Researcher: The binder covers a surface of Bacteroidota HmuY made largely of loops and strands, with several aromatic side chains.

The target sequence is: MKRISRDIILLFVLSVGFASCTKDQESPQLEDGKSTIVKDLPGDLGASMADGVDGKVKRPFEDFYFRLSDKAQIKDTVTYAKTLSWDLAFTGIYNSMIKVNSGADPLSPGYGGEGKGLIVAIEKPYQEVTMAPTLAEMQRDNLSFVGWDKYPQPYYKGWYFYDLRTHISVPVKGRTFVFLTAAGKFAKLEVLNIYKGNPATVTDLHWPAPYFTFRYYVQEDGSRDLNTH

The starting minibinder, 88 residues long, is: MSNLEKMLALVDKNFGQGLDLEQEEGAIVERRLKKVKFTKNVLTEESLKKLDRLVKKVKKSKDKEEAFDEIPDFLDELDEKAERKRRQ

Predicted starting complex, target first:
């Protein structure tokens, strides 16, 4: 039997784009000719925070790595942790804590390896982030990971808010993450959703998760230029 | 065992095993602790006792979210102290 909190109904009003729902997926404004778009990347679908949720088992969520160059999902985290074969780690509850591959950072699964990952938050929409901070600024402001941000006040520079009453995750708007790949290339990332299908609004507390929709751009020439037009 | 290591163990014991938002909260505290510089100068026995008290307050509070805020505030105080010592 599913258990649903009934203390407070999420006040994010259901909004449905009626004219576009019947023919096309989400607006093509995500397409920009340079960014990679990943839709519905499945995380650990069998784990749950509670017993009896949609046939899931209450257990720790199993981490996985992601390689940007070929969109590979790597589940053998023990073998690959210290290698340069991955750029993002999806860890923790619902795989929502996203970490970079950093050999220098004890908070990284790549600690002790040669990964050059750093990650910072920029309070701008994705397409407005056209230049990465300098390497010195990235090192100064490095978050090590991005995950939860405190609702209703965004104190922790995460990628999502989580309402403790409704148990619904809502991506932070107007925030883009700039990071370094394992190889030390500048990149930008926006996580759009953890819910399957990247819905505009979640009104069913049992909406399938984690299924990550996100976009990123890697500047392969070594510069800080992150313009995606 | 250093005071930093004792503090990290305290956080892991109380937050790191949670299957809920406590795991995210623990990660935030761990992030701040591992980035405090000049740890011998600011991560004292008194700092450890204060962290222990704040963590226990969170675990027992009926308003856990408000009680948790005292931990980032405390860690901000440690960062400020570390920064002052670095400038000296």
């Amino acid at each position: 039997m599913k258990r649903i909190s009934r203390d407070i109904i999420l006040l994010f009003v259901l909004s449905v784009g009626f004219a576009s729902c019947t023919k096309d997926q989400e607006s093509p404004q995500l397409e920009d000719g340079k960014s990679t778009i990943v839709k519905d990347l499945p995380g650990d679908l069998g784990a749950s925070m509670a017993d009896g949720v949609d046939g899931k088992v209450k257990r720790p969520f199993e981490d996985f790595y992601f390689r940007l160059s070929d969109k590979a999902q790597i589940k053998d985290t023990v073998t690959y942790a210290k290698t340069l074969s991955w750029d993002l780690a999806f860890t923790g509850i619902y795989n929502s804590m996203i970490k970079v591959n950093s050999g220098a950072d004890p908070l990284s699964p790549g600690y002790g390896g040669e990964g050059k990952g750093l990650i910072v938050a920029i309070e701008k929409p994705y397409q407005e982030v056209t230049m990465a901070p300098t390497l010195a600024e990235m090192q100064r402001d490095n978050l090590s990971f991005v995950g939860w941000d405190k609702y209703p006040q965004p104190y922790y520079k995460g990628w999502y808010f989580y309402d403790l009453r409704t148990h619904i995750s809502v991506p932070v708007k107007g925030r883009t993450f700039v990071f370094l790949t394992a190889a030390g290339k500048f990149a930008k990332l926006e996580v759009l959703n953890i819910y399957k299908g990247n819905p505009a609004t979640v009104t069913d507390l049992h909406w399938p998760a984690p299924y990550f929709t996100f976009r990123y751009y890697v500047q392969e020439d070594g510069s800080r230029d992150l313009n995606t037009h | 065992m250093s005071n930093l290591e004792k503090m990290l163990a305290l956080v892991d014991k109380n937050f790191g095993q949670g299957l809920d938002l406590e795991q995210e909260e623990g990660a935030i505290v761990e992030r701040r602790l591992k980035k405090v510089k000049f740890t011998k100068n600011v991560l004292t026995e008194e700092s450890l006792k204060k962290l222990d008290r704040l963590v226990k307050k969170v675990k027992k509070s009926k308003d856990k979210e408000e009680a948790f805020d005292e931990i980032p505030d405390f860690l901000d105080e440690l960062d400020e102290k570390a920064e002052r010592k670095r400038r000296q």

Modeller: All structures and binding effects here are computed, not measured. Each variant is built on the incumbent, the best design so far, and compared with it. Substituted residues are the binder's, and their contact partners are the target's.

Researcher: What does R31K/K35N do? On helix 2, R31 lies against L107, L143 and F145 and hydrogen-bonds to the backbone of the latter two, while K35 bonds to N142's backbone.

Modeller: Predicted binding is greatly reduced, with no reliable pose. Lysine may not reproduce arginine's spread of hydrogen bonds, though K35N could also contribute.

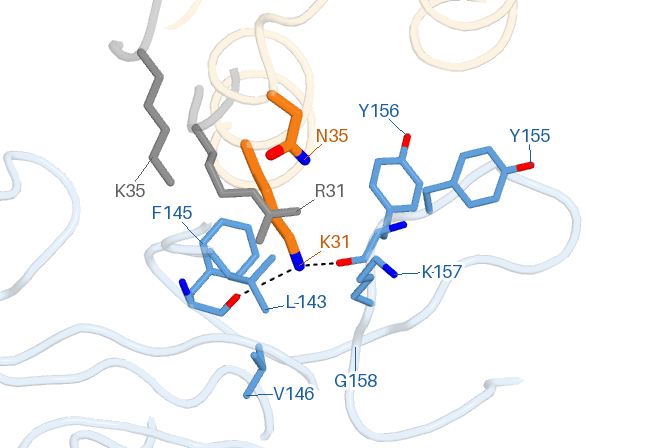
R31K/K35N is shown near target L143 and F145, with old side chains gray, new ones orange and target residues blue. Only one of the repeated predictions is pictured each time, with dashes for its possible hydrogen bonds; the description keeps to bonds found in a majority of the models.

Researcher: And D20E/E24D/R31E? Besides altering R31, it changes D20, which grazes M49 and I93, and E24, which contacts I93 and M97 and hydrogen-bonds to S96, Y160 and W148's backbone.

Modeller: Predicted affinity is far lower, and placement is uncertain. Shorter reach at 24 or reversed charge at 31 could break hydrogen bonds.

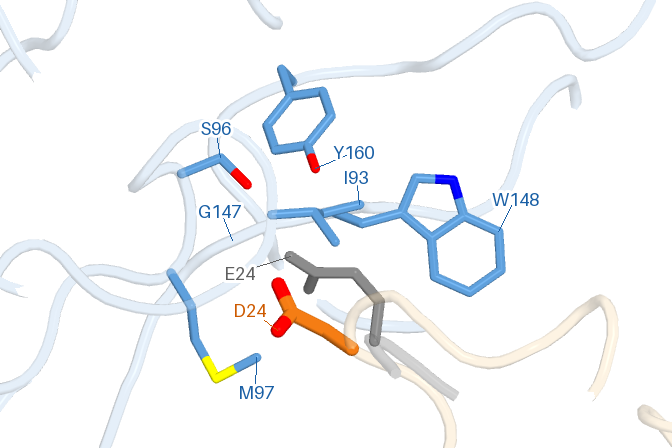
E24D is overlaid on the incumbent's pose near target S96, W148 and Y160.

Researcher: In L21I/Q23I, the original leucine rests on W148 and Y162, and the glutamine bonds to I93's backbone. What happens?

Modeller: This variant is much less likely to bind, by the model, and has no dependable pose. Isoleucine's side chain cannot hydrogen-bond, and its branching near the backbone may suit this helix poorly.

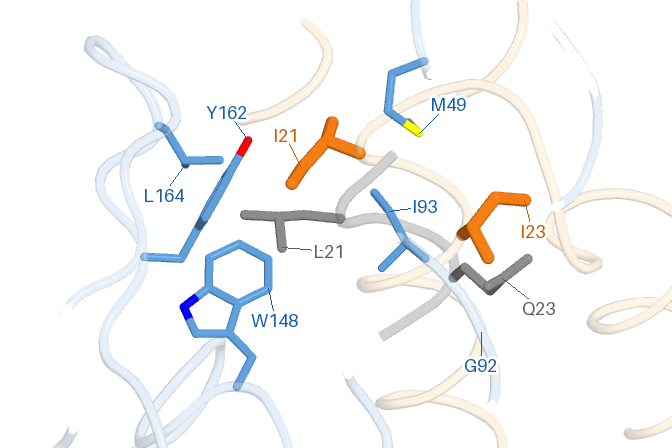
L21I/Q23I appears beside target I93, W148 and Y162.

Researcher: How about Q23M/A27I/I28V? Along the helix from Q23, A27 meets M97 and F145, and I28 meets F145, W148 and Y156.

Modeller: Predicted binding is sharply reduced. Without a trustworthy pose, crowding at 27, looser packing at 28 and a missing bond at 23 are only possibilities.

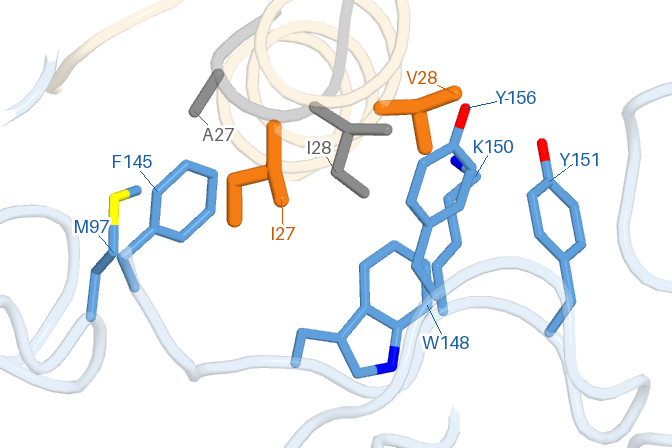
A27I and I28V are drawn with target M97, F145 and W148.

Researcher: R31Q/P72V replaces the backbone-bonding arginine and a helix 4 proline that brushes Y156. How does it fare?

Modeller: Its predicted affinity is much lower, with no clear placement. Glutamine may be too short to make arginine's bonds, but its effect is not isolated.

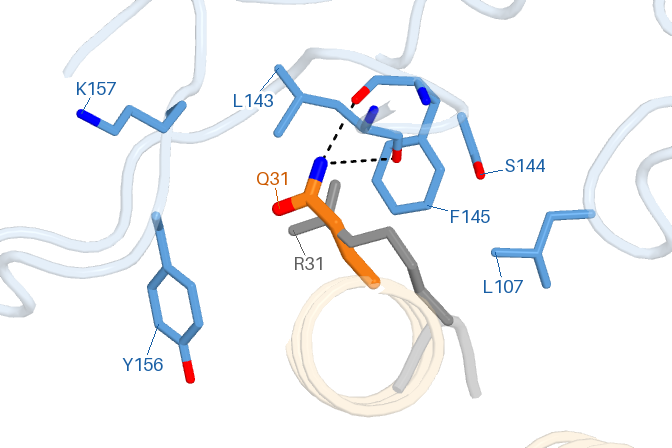
R31Q is shown with target L107, L143 and F145.

Researcher: What of I28T/E65D? I28 sits among the target's aromatic rings, and E65 on helix 4 skims K150 and L164.

Modeller: The model makes binding far less likely and offers no convincing pose. Polar threonine is plausibly a poor partner for those rings.

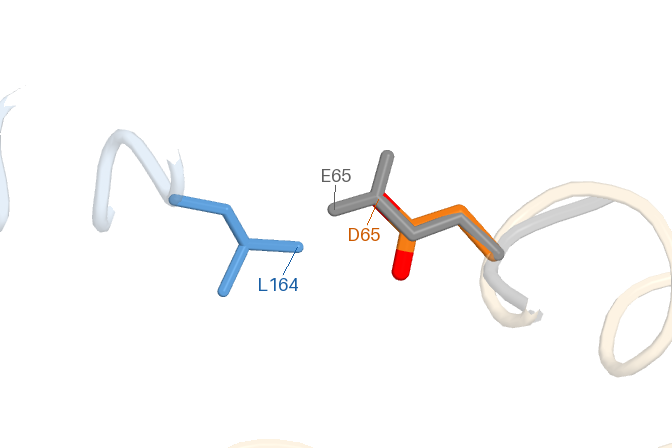
E65D is superimposed on the incumbent's pose beside target L164.

Researcher: E30A shortens a helix 2 glutamate lying against L107. What follows?

Modeller: Predicted binding is greatly improved, and this becomes the incumbent. Alanine keeps the L107 contact, probably sparing the cost of holding a charge against a hydrophobic side chain. Binder L8 gains target P106 and binder E25 gains target Y156, although binder D69 loses its salt bridge to K150.

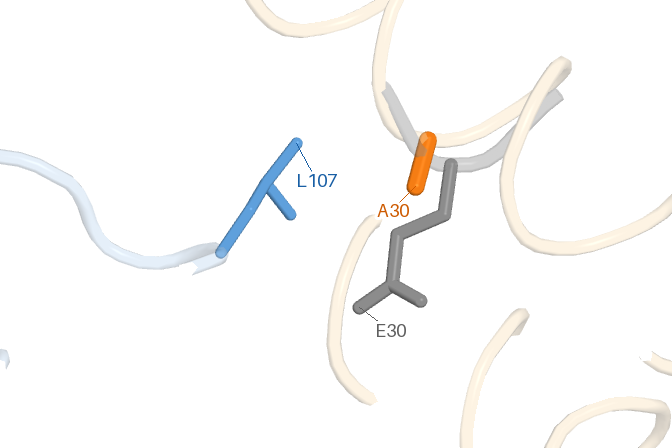
E30A is drawn beside target L107.

Researcher: And A27L/I28W? A27 touches M97 and F145, while I28 now touches F145, Y155 and Y156.

Modeller: Predicted affinity is far lower, and no reliable pose emerges. The larger side chains may hold the helix off this surface.

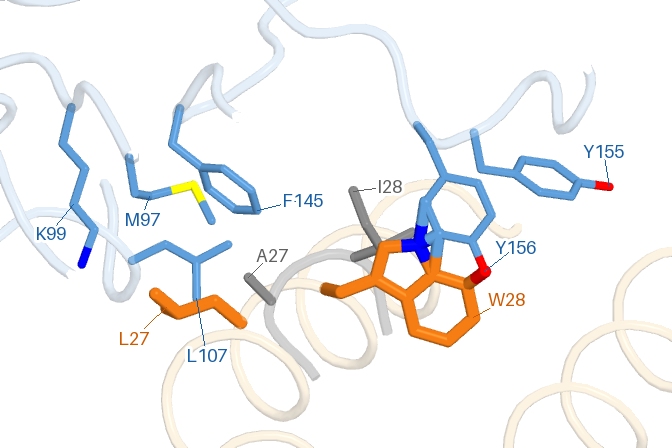
A27L/I28W appears near target M97, F145 and Y156.

Researcher: Consider L19E/L21K/F68I. Loop residue L19 lies along K58, R59 and P60, L21 contacts W148 and Y162, and F68 on helix 4 just reaches Y156.

Modeller: Predicted binding is strongly reduced, leaving the placement unresolved. Putting charges where leucines made nonpolar contacts is a possible cause.

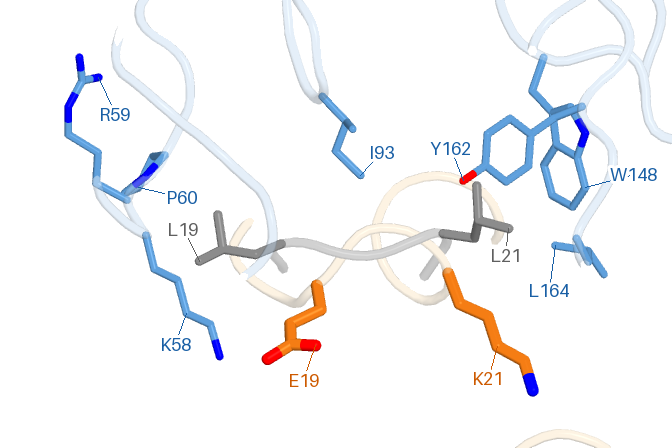
L19E and L21K are laid onto the incumbent's pose near target K58, W148 and Y162.

Researcher: What about L19K/R32K/T39R? It changes that same loop leucine and two helix 2 residues: R32, touching Y155, and T39, without a lasting contact.

Modeller: Binding is much less likely, by the model. K19 touches M49 and K58, where like charges may repel. K32 lets go of Y155, and binder E25 loses target K150 and Y156.

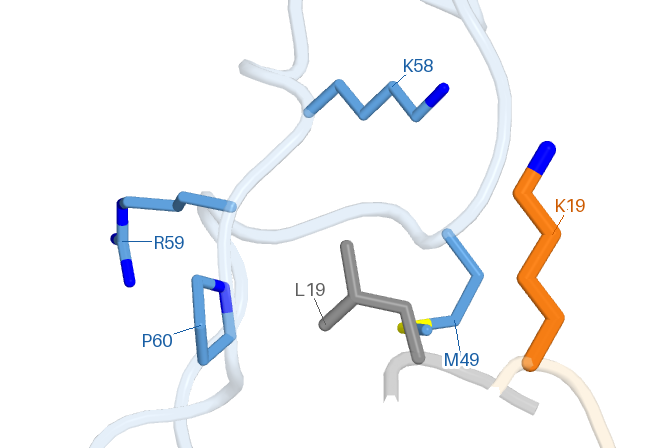
L19K is shown with target M49, K58 and P60.

Researcher: In I28F/R31L, the isoleucine starts against F145, Y155 and Y156, and the arginine bonds to the backbone of L143, F145 and Y155. The result?

Modeller: Predicted affinity is much lower, without a credible pose. Leucine cannot supply those bonds, and phenylalanine may be too bulky.

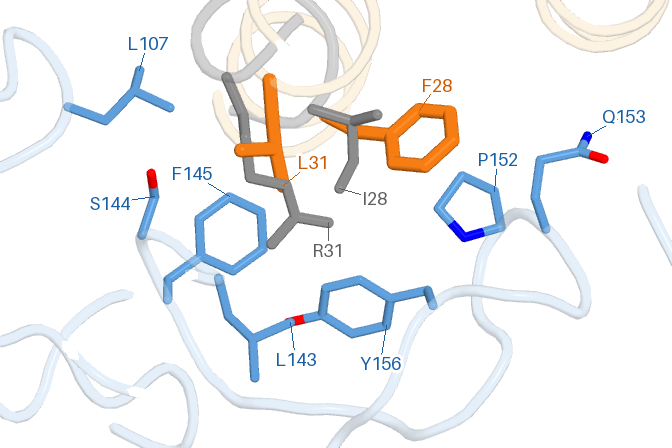
I28F/R31L is drawn with target L143, F145 and Y156.

Researcher: How does Q23E/E24M/E25R fare? Q23 bonds to I93's backbone, and E24 to S96 and W148's backbone. E25 contacts W148, bonds to Y156 and forms a salt bridge with K150.

Modeller: Predicted binding is greatly reduced. M24 settles against I93, W148 and Y160, but E23 and R25 make only glancing contact. The lost polar interactions probably outweigh that packing.

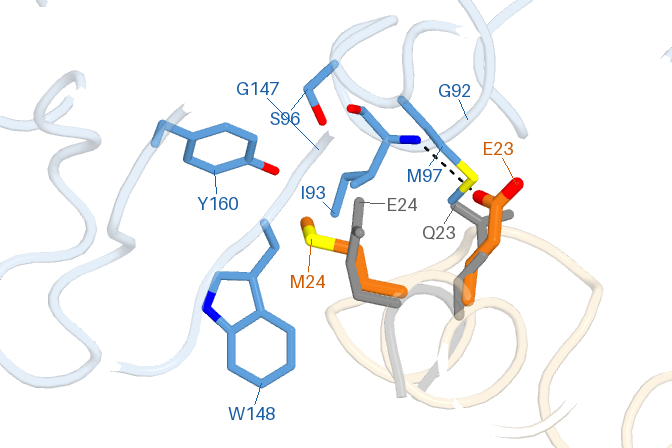
Q23E and E24M appear near target I93, W148 and Y160.

Researcher: K34V/F38R lies farther along helix 2. K34 contacts D105, P106 and L107, pairing with D105's charge and bonding to S144, while F38 has no stable partner. What changes?

Modeller: Predicted affinity is higher, so both substitutions join the incumbent. V34 retains L107, and R38 hydrogen-bonds to the backbone of Q139, R140 and N142. That anchor may more than repay the lysine's lost interactions, though neither substitution is assessed alone.

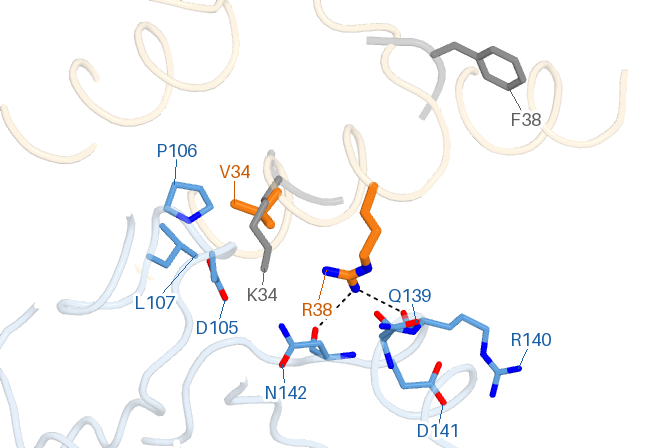
K34V/F38R is shown with target L107, Q139, R140 and N142.

Researcher: And E24L, where the glutamate now simply rests against W148?

Modeller: Predicted binding is sharply reduced. Leucine keeps W148, but binder E25 loses target Y156 and binder I28 loses target F145, suggesting that it disturbs its neighbours in this pose.

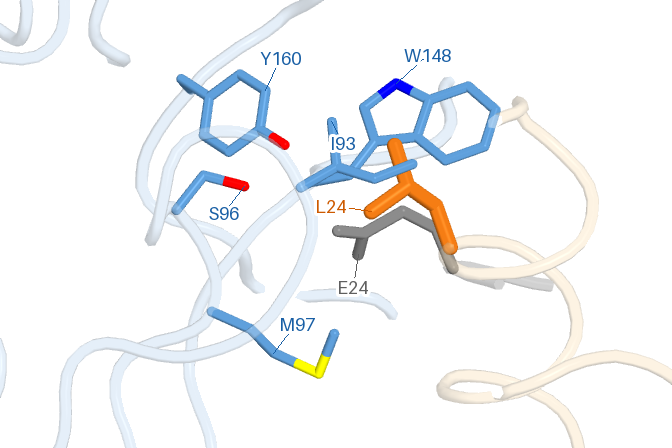
E24L is drawn near target S96, W148 and Y160.

Researcher: E25M/D76V replaces the glutamate engaging W148, K150 and Y156, plus a helix 4 aspartate grazing Y155. How does it compare?

Modeller: It is far less likely to bind, by the model. M25 scarcely reaches W148, V76 has no persistent contact, and the binder shifts, pulling its L8 off target P106 and L107. Losing the glutamate's salt bridge and hydrogen bond may be responsible.

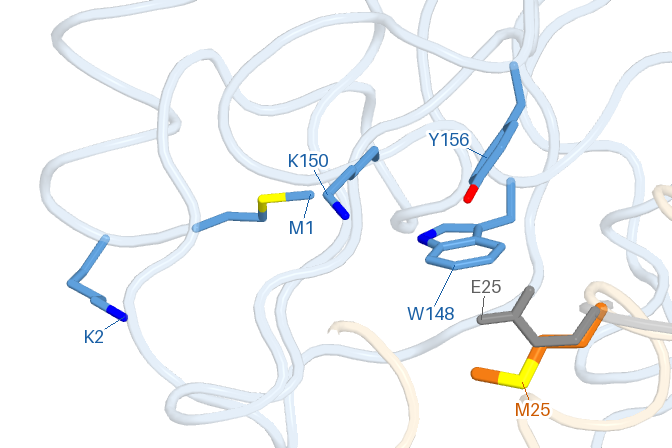
E25M appears with target W148, K150 and Y156.

Researcher: What about L19S/E24L/P72F? L19 touches K58 and R59, E24 touches W148, and P72 now lacks a consistent partner.

Modeller: Predicted binding is improved, and all three are carried forward. In a shifted pose, F72 lies against Y155 and Y156, L24 meets W148 and Y162, and S19 brushes M49. Binder D20 gains a hydrogen bond to target Y162. Since E24L alone is harmful, its companions perhaps allow a pose that accommodates leucine.

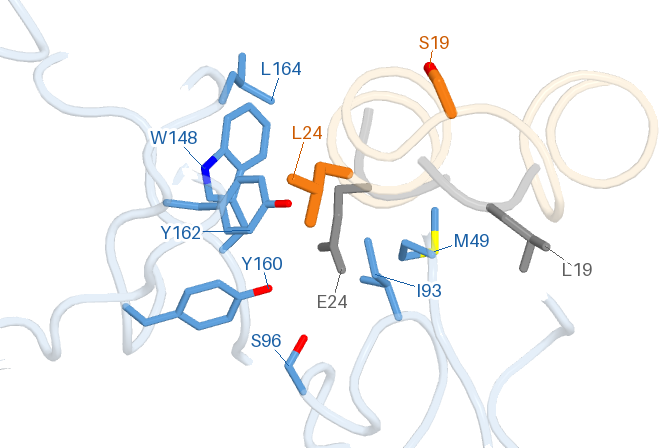
L19S and E24L are shown near target M49, W148 and Y162.

Researcher: And Q17E/L24M/V42T? L24 contacts W148 and Y162. In the loops, Q17 rests on P60 and V42 has no regular contact.

Modeller: Predicted affinity is lower. E17 keeps P60 and M24 adds I93, Y94 and Y160, yet binder E5 and R38 lose hydrogen bonds to target Y111 and N142, respectively. Those losses may matter, but the contacts give no clear explanation.

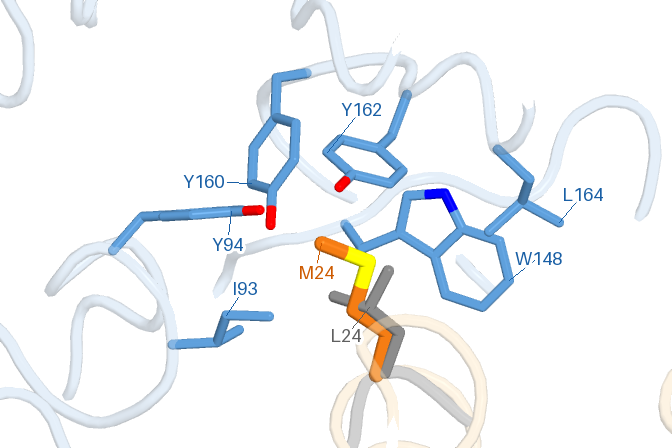
L24M is drawn among target I93, Y94, W148 and Y162.

Researcher: Which design is best overall?

Modeller: The incumbent carrying L19S/E24L/E30A/K34V/F38R/P72F, with a confidently modelled interface and far higher predicted affinity than the start.

Its sequence is: MSNLEKMLALVDKNFGQGSDLEQLEGAIVARRLVKVKRTKNVLTEESLKKLDRLVKKVKKSKDKEEAFDEIFDFLDELDEKAERKRRQ

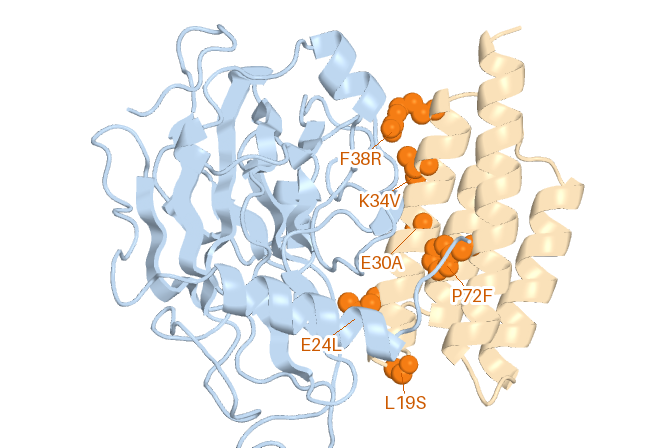
The final complex shows the target in pale blue, the binder in pale orange and side chains differing from the start as orange spheres.

Researcher: What does this target want from a binder?

Modeller: The predictions favor a helix with arginines at 31 and 38 bonding to the target's backbone, and glutamate at 25 engaging target K150 and Y156. Small nonpolar residues at 30 and 34 suit target L107, while alanine at 27 and isoleucine at 28 fit the aromatic surface. Phenylalanine at 72 covers target Y155 and Y156, and leucine at 24 is favored only alongside it and serine at 19.

The predictions argue against replacing binder R31 or E25, resizing 27 and 28, and putting charges at 19 and 21 or glutamate at 30. Most of these preferences come from combined substitutions, so individual contributions remain inferred.